Engineer: A leucine in a helix of our target, a bacterial head decoration protein, lies against the nanobody's CDR3 loop. The target sequence is: MQASKTMTIEVSEIVDGRHPALIIRKEAVKGKGQIVPGQILAIKDGKVLPYVKGDSTAGTAFGVATTPADTAQGKDDGVNVLVHGTCRAALVVTGSGVADQADLDALALRGVWAF

The starting nanobody is: QVQLQESGGGLVQAGGSLRLSCAASERTFSTFSMGWFRQGPGKEREFAAAITRDGGSTYYADSVKGRFTISRDNDKNTVYLQMNSLKPDDTAVYYCAAAPSNYESRLLKGRYYAYWGQGTQVTVSS

Here is the predicted structure of the unmutated complex.
Amino acid sequence: MQASKTMTIEVSEIVDGRHPALIIRKEAVKGKGQIVPGQILAIKDGKVLPYVKGDSTAGTAFGVATTPADTAQGKDDGVNVLVHGTCRAALVVTGSGVADQADLDALALRGVWAF
Amino acid sequence: QVQLQESGGGLVQAGGSLRLSCAASERTFSTFSMGWFRQGPGKEREFAAAITRDGGSTYYADSVKGRFTISRDNDKNTVYLQMNSLKPDDTAVYYCAAAPSNYESRLLKGRYYAYWGQGTQVTVSS
């Protein structure tokens, strides 16, 4: 165990300063690959996973990752997630590429507004 | 899910050339920027080259600039790395990766790449 490990939080790249941000830390569902900063996340049973538009499990936006995570077994998979506030729309992504307007609308319904 | 498969690695003499290919299994390949990373013996994985999703911009690490050329063929869902004037220091496992972002600052950093290949070994003998 590394007691001195430093975590870099890249909040300033994705978060827009127009509205106070609420960022919380969540564990990720294992075996979901790499989570990248700016990625829309869904939530299941208290753990986050990549948002997939239209999916019965992962189709409801929860927030936007502000830090990366490797969800492989045995990795530290904690993710800082913007769950309320404003962010830079050009930097918001899904597993299929840059977020489209429908993706951004889904975030807005959750109180995460991308500009 | 994007699955990436590198090919074209092998043993080559210093001064020689090699072309790596990375085939993607996904019909949305054109929505990703693509990058090549490499990991030499006992070293951390490092950025080598990247190309934006439309092919309009390319970026290179200083250590390979002028010798390596990245290109893509969106009709074949393939990205290439042409490596010329190879040196023993280019010996590494080369990884292809896909990023959903198009921003240069993100394309230089592995943490912005969501999908990775298994890697192909390149060995440059003196």
């Amino acid at each position: 165990m590394q007691a001195s490990k430093t975590m870099t939080i890249e909040v300033s790249e994705i978060v827009d300063g127009r509205h106070p941000a609420l960022i919380i830390r969540k564990e990720a569902v294992k075996g979901k690959g790499q989570i990248v900063p700016g990625q829309i996340l869904a939530i299941k049973d208290g753990k986050v996973l990549p948002y997939v538009k239209g999916d019965s499990t992962a189709g409801t936006a929860f927030g936007v990752a502000t830090t990366p995570a490797d969800t492989a077994q045995g990795k530290d998979d904690g993710v800082n997630v913007l769950v309320h506030g404003t962010c830079r729309a050009a930097l918001v992504v899904t597993g299929s590429g840059v977020a489209d307007q429908a993706d951004l609308d889904a975030l807005a319904l959750r109180g995460v507004w991308a500009f | 899910q994007v699955q990436l498969q590198e090919s074209g690695g092998g043993l080559v003499q210093a001064g020689g050339s090699l072309r790596l290919s990375c085939a993607a299994s996904e019909r949305t390949f054109s929505t990703f920027s693509m990058g090549w990373f490499r990991q030499g013996p006992g070293k951390e994985r490092e950025f080598a080259a990247a190309i934006t999703r439309d092919g309009g911009s390319t970026y290179y690490a200083d250590s390979v600039k002028g010798r390596f050329t990245i290109s893509r063929d969106n009709d074949k869902n393939t990205v290439y790395l042409q490596m010329n004037s190879l040196k023993p220091d280019d010996t590494a496992v080369y990884y292809c990766a896909a990023a959903p972002s198009n921003y240069e600052s993100r394309l230089l950093k592995g943490r912005y790449y969501a999908y990775w290949g298994q890697g192909t070994q390149v060995t440059v003998s003196s």

How do they meet?

Analyst: Every structure and outcome here is computed, not measured, and numbering is sequential along each chain. The binder's Y103 and R106 rest on that leucine, target L91. Its R111 and Y112 reach target E10, while T31, F32, P100 and Y115 meet the target loop from V93 to G97. Each variant is compared with the template, the best design so far.

Engineer: Rate E104V as a change to the binder.

Analyst: Very harmful, most likely: no reliable complex is predicted. E104, in CDR3, has no steady target contact, so the contacts don't explain this. We keep the starting template.

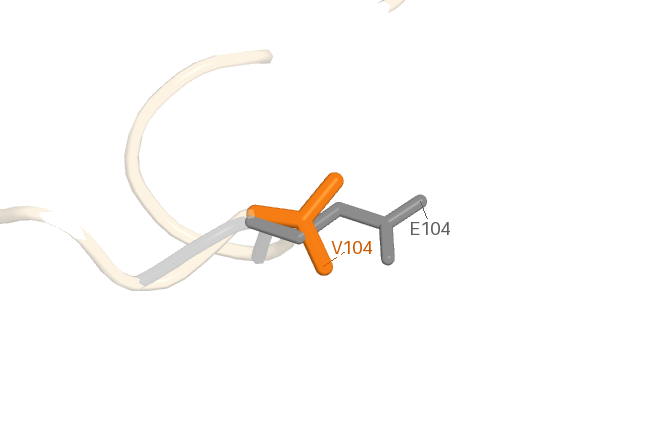
E104V is overlaid on the template's pose, with no target residue near enough to draw; close-ups show old side chains in gray, new ones in orange and the target in blue. Only one of the repeated predictions is pictured each time, with dashes for its possible hydrogen bonds; a bond that most other predictions lack is treated as absent in the text.

Engineer: If we make F32Y and R106Y, do we lose affinity?

Analyst: Yes, predicted affinity falls sharply, and the pose becomes uncertain. In the template, F32 of CDR1 lies against target G95 and S96. R106 forms a salt bridge with target E13 and hydrogen bonds to the backbone of P37 and L91. Tyrosine lacks that charge, but either mutation could be responsible.

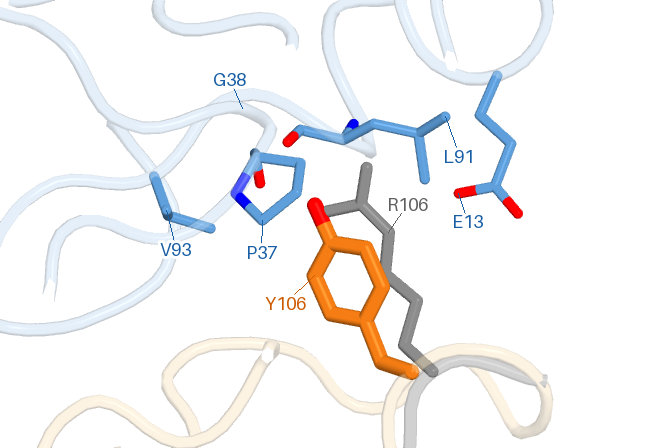
R106Y is overlaid on the template's pose near target E13, P37 and L91.

Engineer: Does the variant with R53M and Y103R bind better than the template?

Analyst: Yes, predicted binding improves, and both mutations carry forward. Position 53, in CDR2, only grazes target V98 with either residue. R103 rests on target L91 as tyrosine did, since arginine's long stem can also cover a hydrophobic surface. These similar contacts don't reveal which mutation helps.

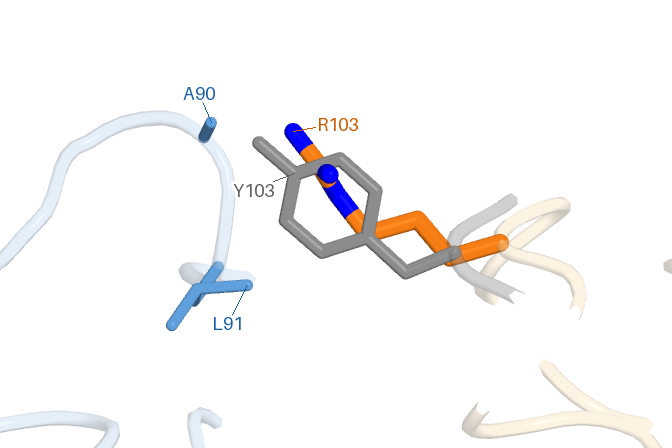
Y103R is shown beside target A90 and L91.

Engineer: Would P100F with R106K tighten or loosen the grip?

Analyst: Loosen it greatly, by prediction, leaving no dependable pose. P100 fits against target V93 and G97, with a backbone hydrogen bond to V98, and R106 bonds to the L91 backbone. Phenylalanine may reshape CDR3, and lysine offers fewer hydrogen bonds, but the effects can't be separated.

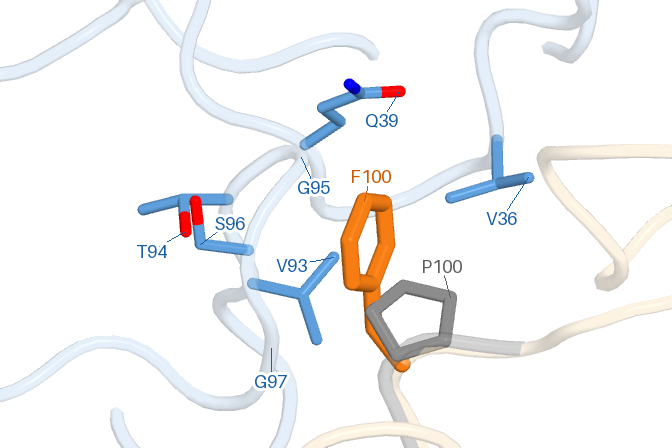
P100F is overlaid on the template's pose near target V93, G95 and G97.

Engineer: Rate R106W on its own.

Analyst: Very harmful on this template, most likely. Arginine both lies against target L91 and bonds to its backbone, whereas the tryptophan variant has no convincing predicted pose. The loop may depend on that bond here. The template stands.

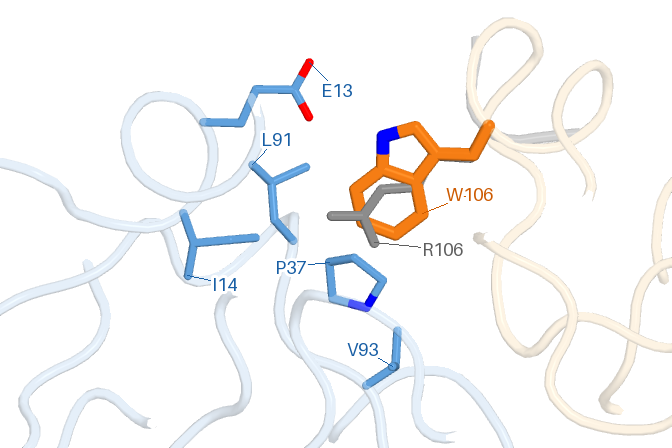
R106W is overlaid on the template's pose near target E13, I14 and L91.

Engineer: If we make Y112F, do we lose affinity?

Analyst: Yes, modelled affinity falls. The ring in CDR3 still sits on target P37, but removing the hydroxyl removes its hydrogen bond to target E13. The neighbouring R111 also loses its salt bridge to target E10. This acidic patch seems to suit a ring with a donor, so tyrosine stays.

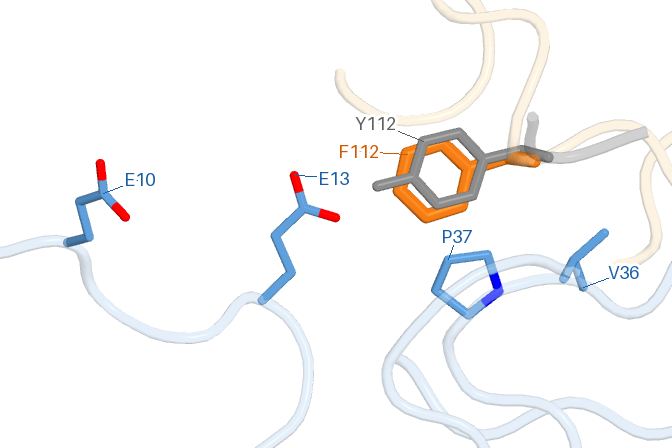
Y112F is shown with target E10, E13 and P37.

Engineer: Compared with the template, does N102P improve binding?

Analyst: Yes, computed binding improves, and the proline joins the template. N102 has no lasting target contact, and P102 only brushes target V98. That seems too little to explain the gain; proline may instead stiffen CDR3 in a useful shape.

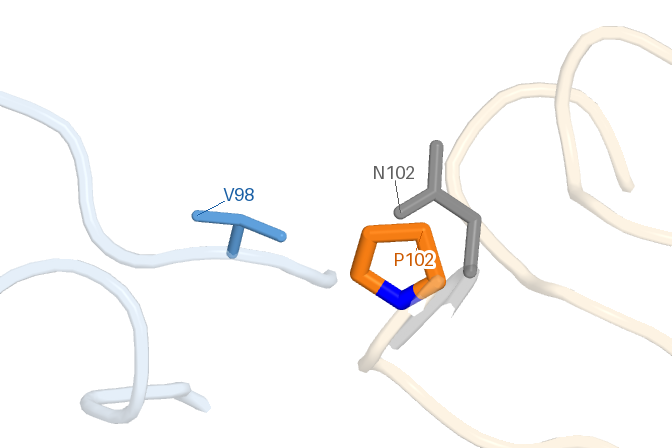
N102P is shown beside target V98.

Engineer: Would T31K with A114L tighten or loosen the grip?

Analyst: Tighten it, the prediction says, so both carry forward. In CDR1, K31 gives up threonine's hydrogen bond to the target S96 backbone and only skims S96 and G97. In CDR3, alanine hardly reaches target Q34 and V36, while L114 settles against both and G95. Filling that space plausibly helps, though neither mutation is tested alone.

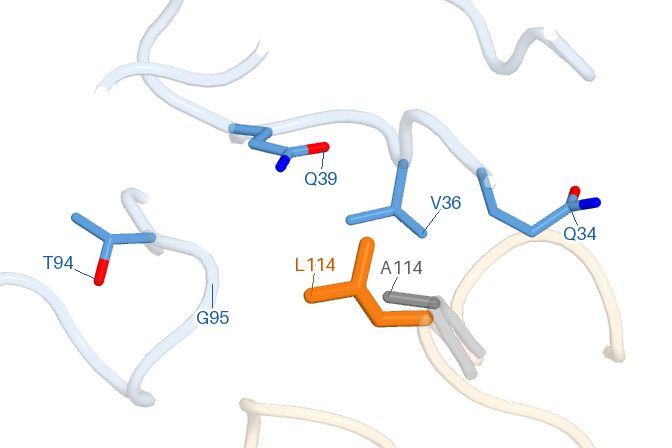
A114L is shown with target Q34, V36 and G95.

Engineer: Rate R111A for binding.

Analyst: Neutral, most likely. In this template R111 simply rests on target P68, and alanine keeps that contact, so the long charged side chain appears dispensable. With no gain, the template is unchanged.

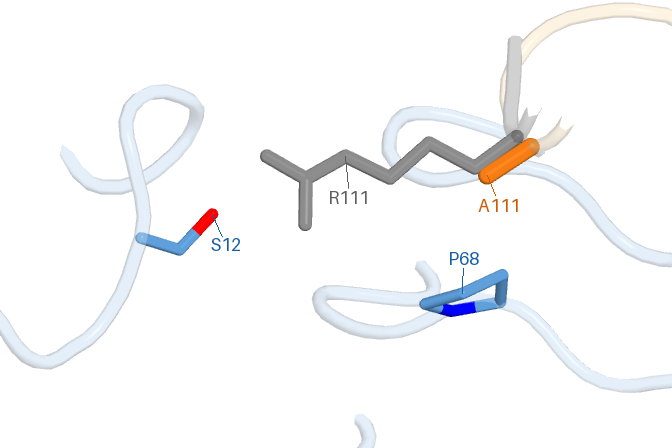
R111A is shown with target S12 and P68.

Engineer: If we make P100K and R106K, do we lose affinity?

Analyst: Yes, expected affinity drops steeply, with no trustworthy pose. The mutations replace the proline against target V93 and G97 and the arginine against L91. Both variants that replace P100 also contain R106K, so we can't assign the blame.

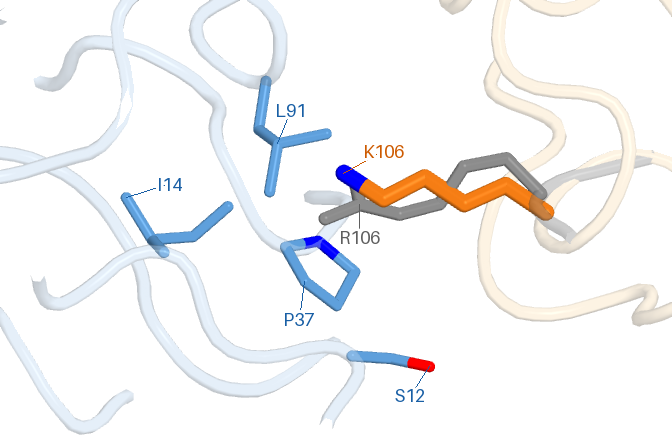
R106K is overlaid on the template's pose near target I14, P37 and L91.

Engineer: Against the current template, does R106W improve binding?

Analyst: Yes, predicted binding improves, and this becomes the template. Here R106 only leans on target L91, with no backbone bond left to lose. Tryptophan covers target E13, I14 and L91 and hydrogen bonds to E13, a good use of a broad ring with a donor. Binder R103 gains a salt bridge to E13, and P102 closes on target V98, although P100 loses its backbone bond to V98.

The same mutation was strongly disfavored before N102P, T31K and A114L, so some of those presumably prepare the loop for it.

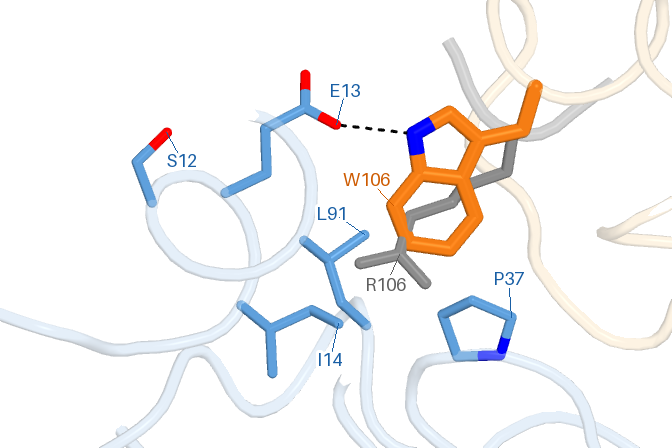
R106W is shown with target E13, I14 and L91.

Engineer: Would R103G with L114K tighten or loosen the grip?

Analyst: Loosen it severely in the model, which finds no secure pose. Glycine has no side chain to pair with target E13 or cover L91. Lysine brings a charge where leucine lay against target Q34, V36 and G95. Either could be costly.

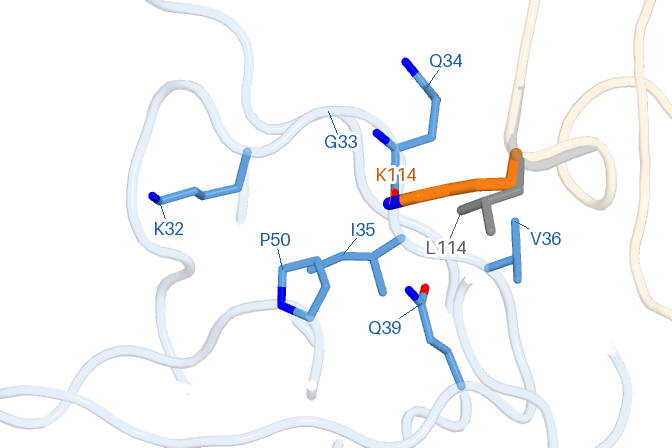
L114K is overlaid on the template's pose near target Q34, V36 and Q39.

Engineer: Rate S101R together with R103H.

Analyst: Very harmful, most likely. S101, in CDR3, scarcely meets target L91 and V93, while R101 presses on both and bonds to the L91 backbone. But H103 keeps neither the E13 salt bridge nor the L91 contact. Binder P102 also loses its packing on target V98, and Y115 on G95. The new contacts apparently can't offset those losses.

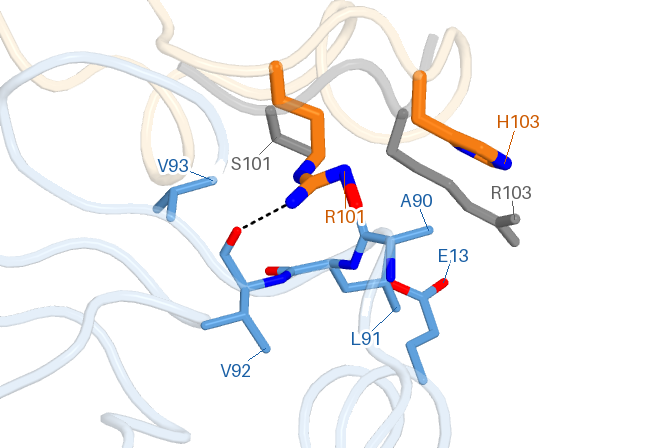
S101R and R103H are shown with target E13, L91 and V93.

Engineer: If we make R111M, do we lose affinity?

Analyst: No, predicted affinity holds about level, and the template stays. Methionine keeps the contact with target P68 but drops the salt bridge that R111 makes to E10 in this template. As with alanine, the charge seems to matter little.

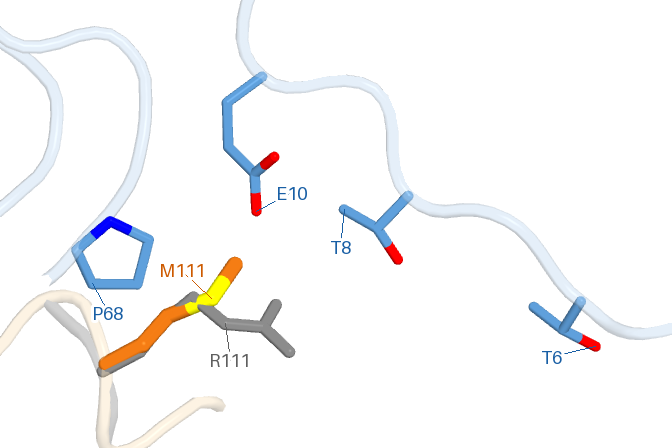
R111M is shown with target E10 and P68.

Engineer: Does the variant with F32L and S101D bind better than the template?

Analyst: No, computed binding declines greatly, and the pose is unresolved. Leucine replaces the ring lying on target S96, and aspartate puts a charge beside hydrophobic target L91 and V93. Both are plausible causes, and neither is isolated.

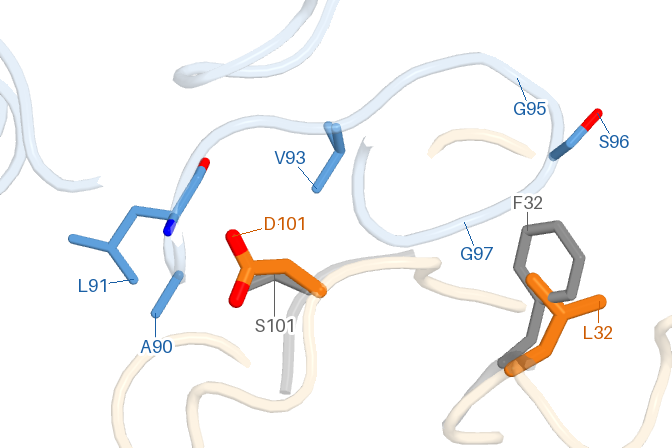
S101D and F32L are overlaid on the template's pose near target L91, V93 and S96.

Engineer: Which design is best overall?

Analyst: The one carrying T31K, R53M, N102P, Y103R, R106W and A114L. It is predicted to bind far better than the start, with a confident interface. Its sequence is: QVQLQESGGGLVQAGGSLRLSCAASERTFSKFSMGWFRQGPGKEREFAAAITMDGGSTYYADSVKGRFTISRDNDKNTVYLQMNSLKPDDTAVYYCAAAPSPRESWLLKGRYYLYWGQGTQVTVSS

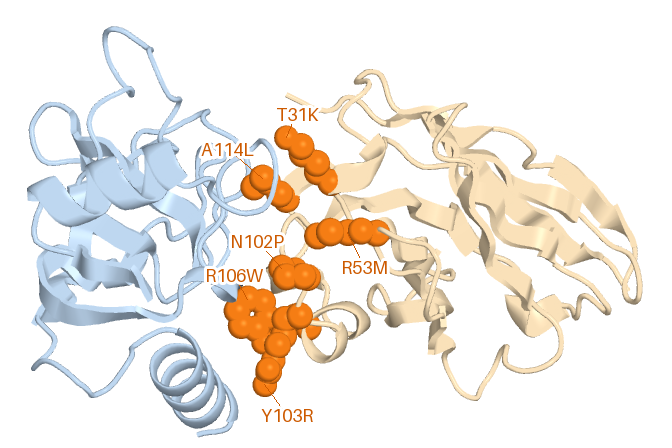
The final complex shows the target in pale blue, the binder in pale orange and the mutated side chains as orange spheres.

Engineer: What does this target want from a binder?

Analyst: The predictions favor a CDR3 that covers target L91 and I14 while offering donors to E13 and E10. That means arginine at binder position 103, tyrosine with its hydroxyl at 112, and tryptophan at 106, though the tryptophan is favored only with the earlier mutations in place. They also favor proline at 102. The best design fills the space by target V36 with L114 and holds the V93 to G97 loop with P100, F32 and Y115. Position 111 tolerates uncharged residues.

The predictions argue against Y112F and E104V. With less certainty, since these come in pairs, they argue against replacing F32, P100 or R103, against lysine or tyrosine at 106, and against charge at 101 or 114.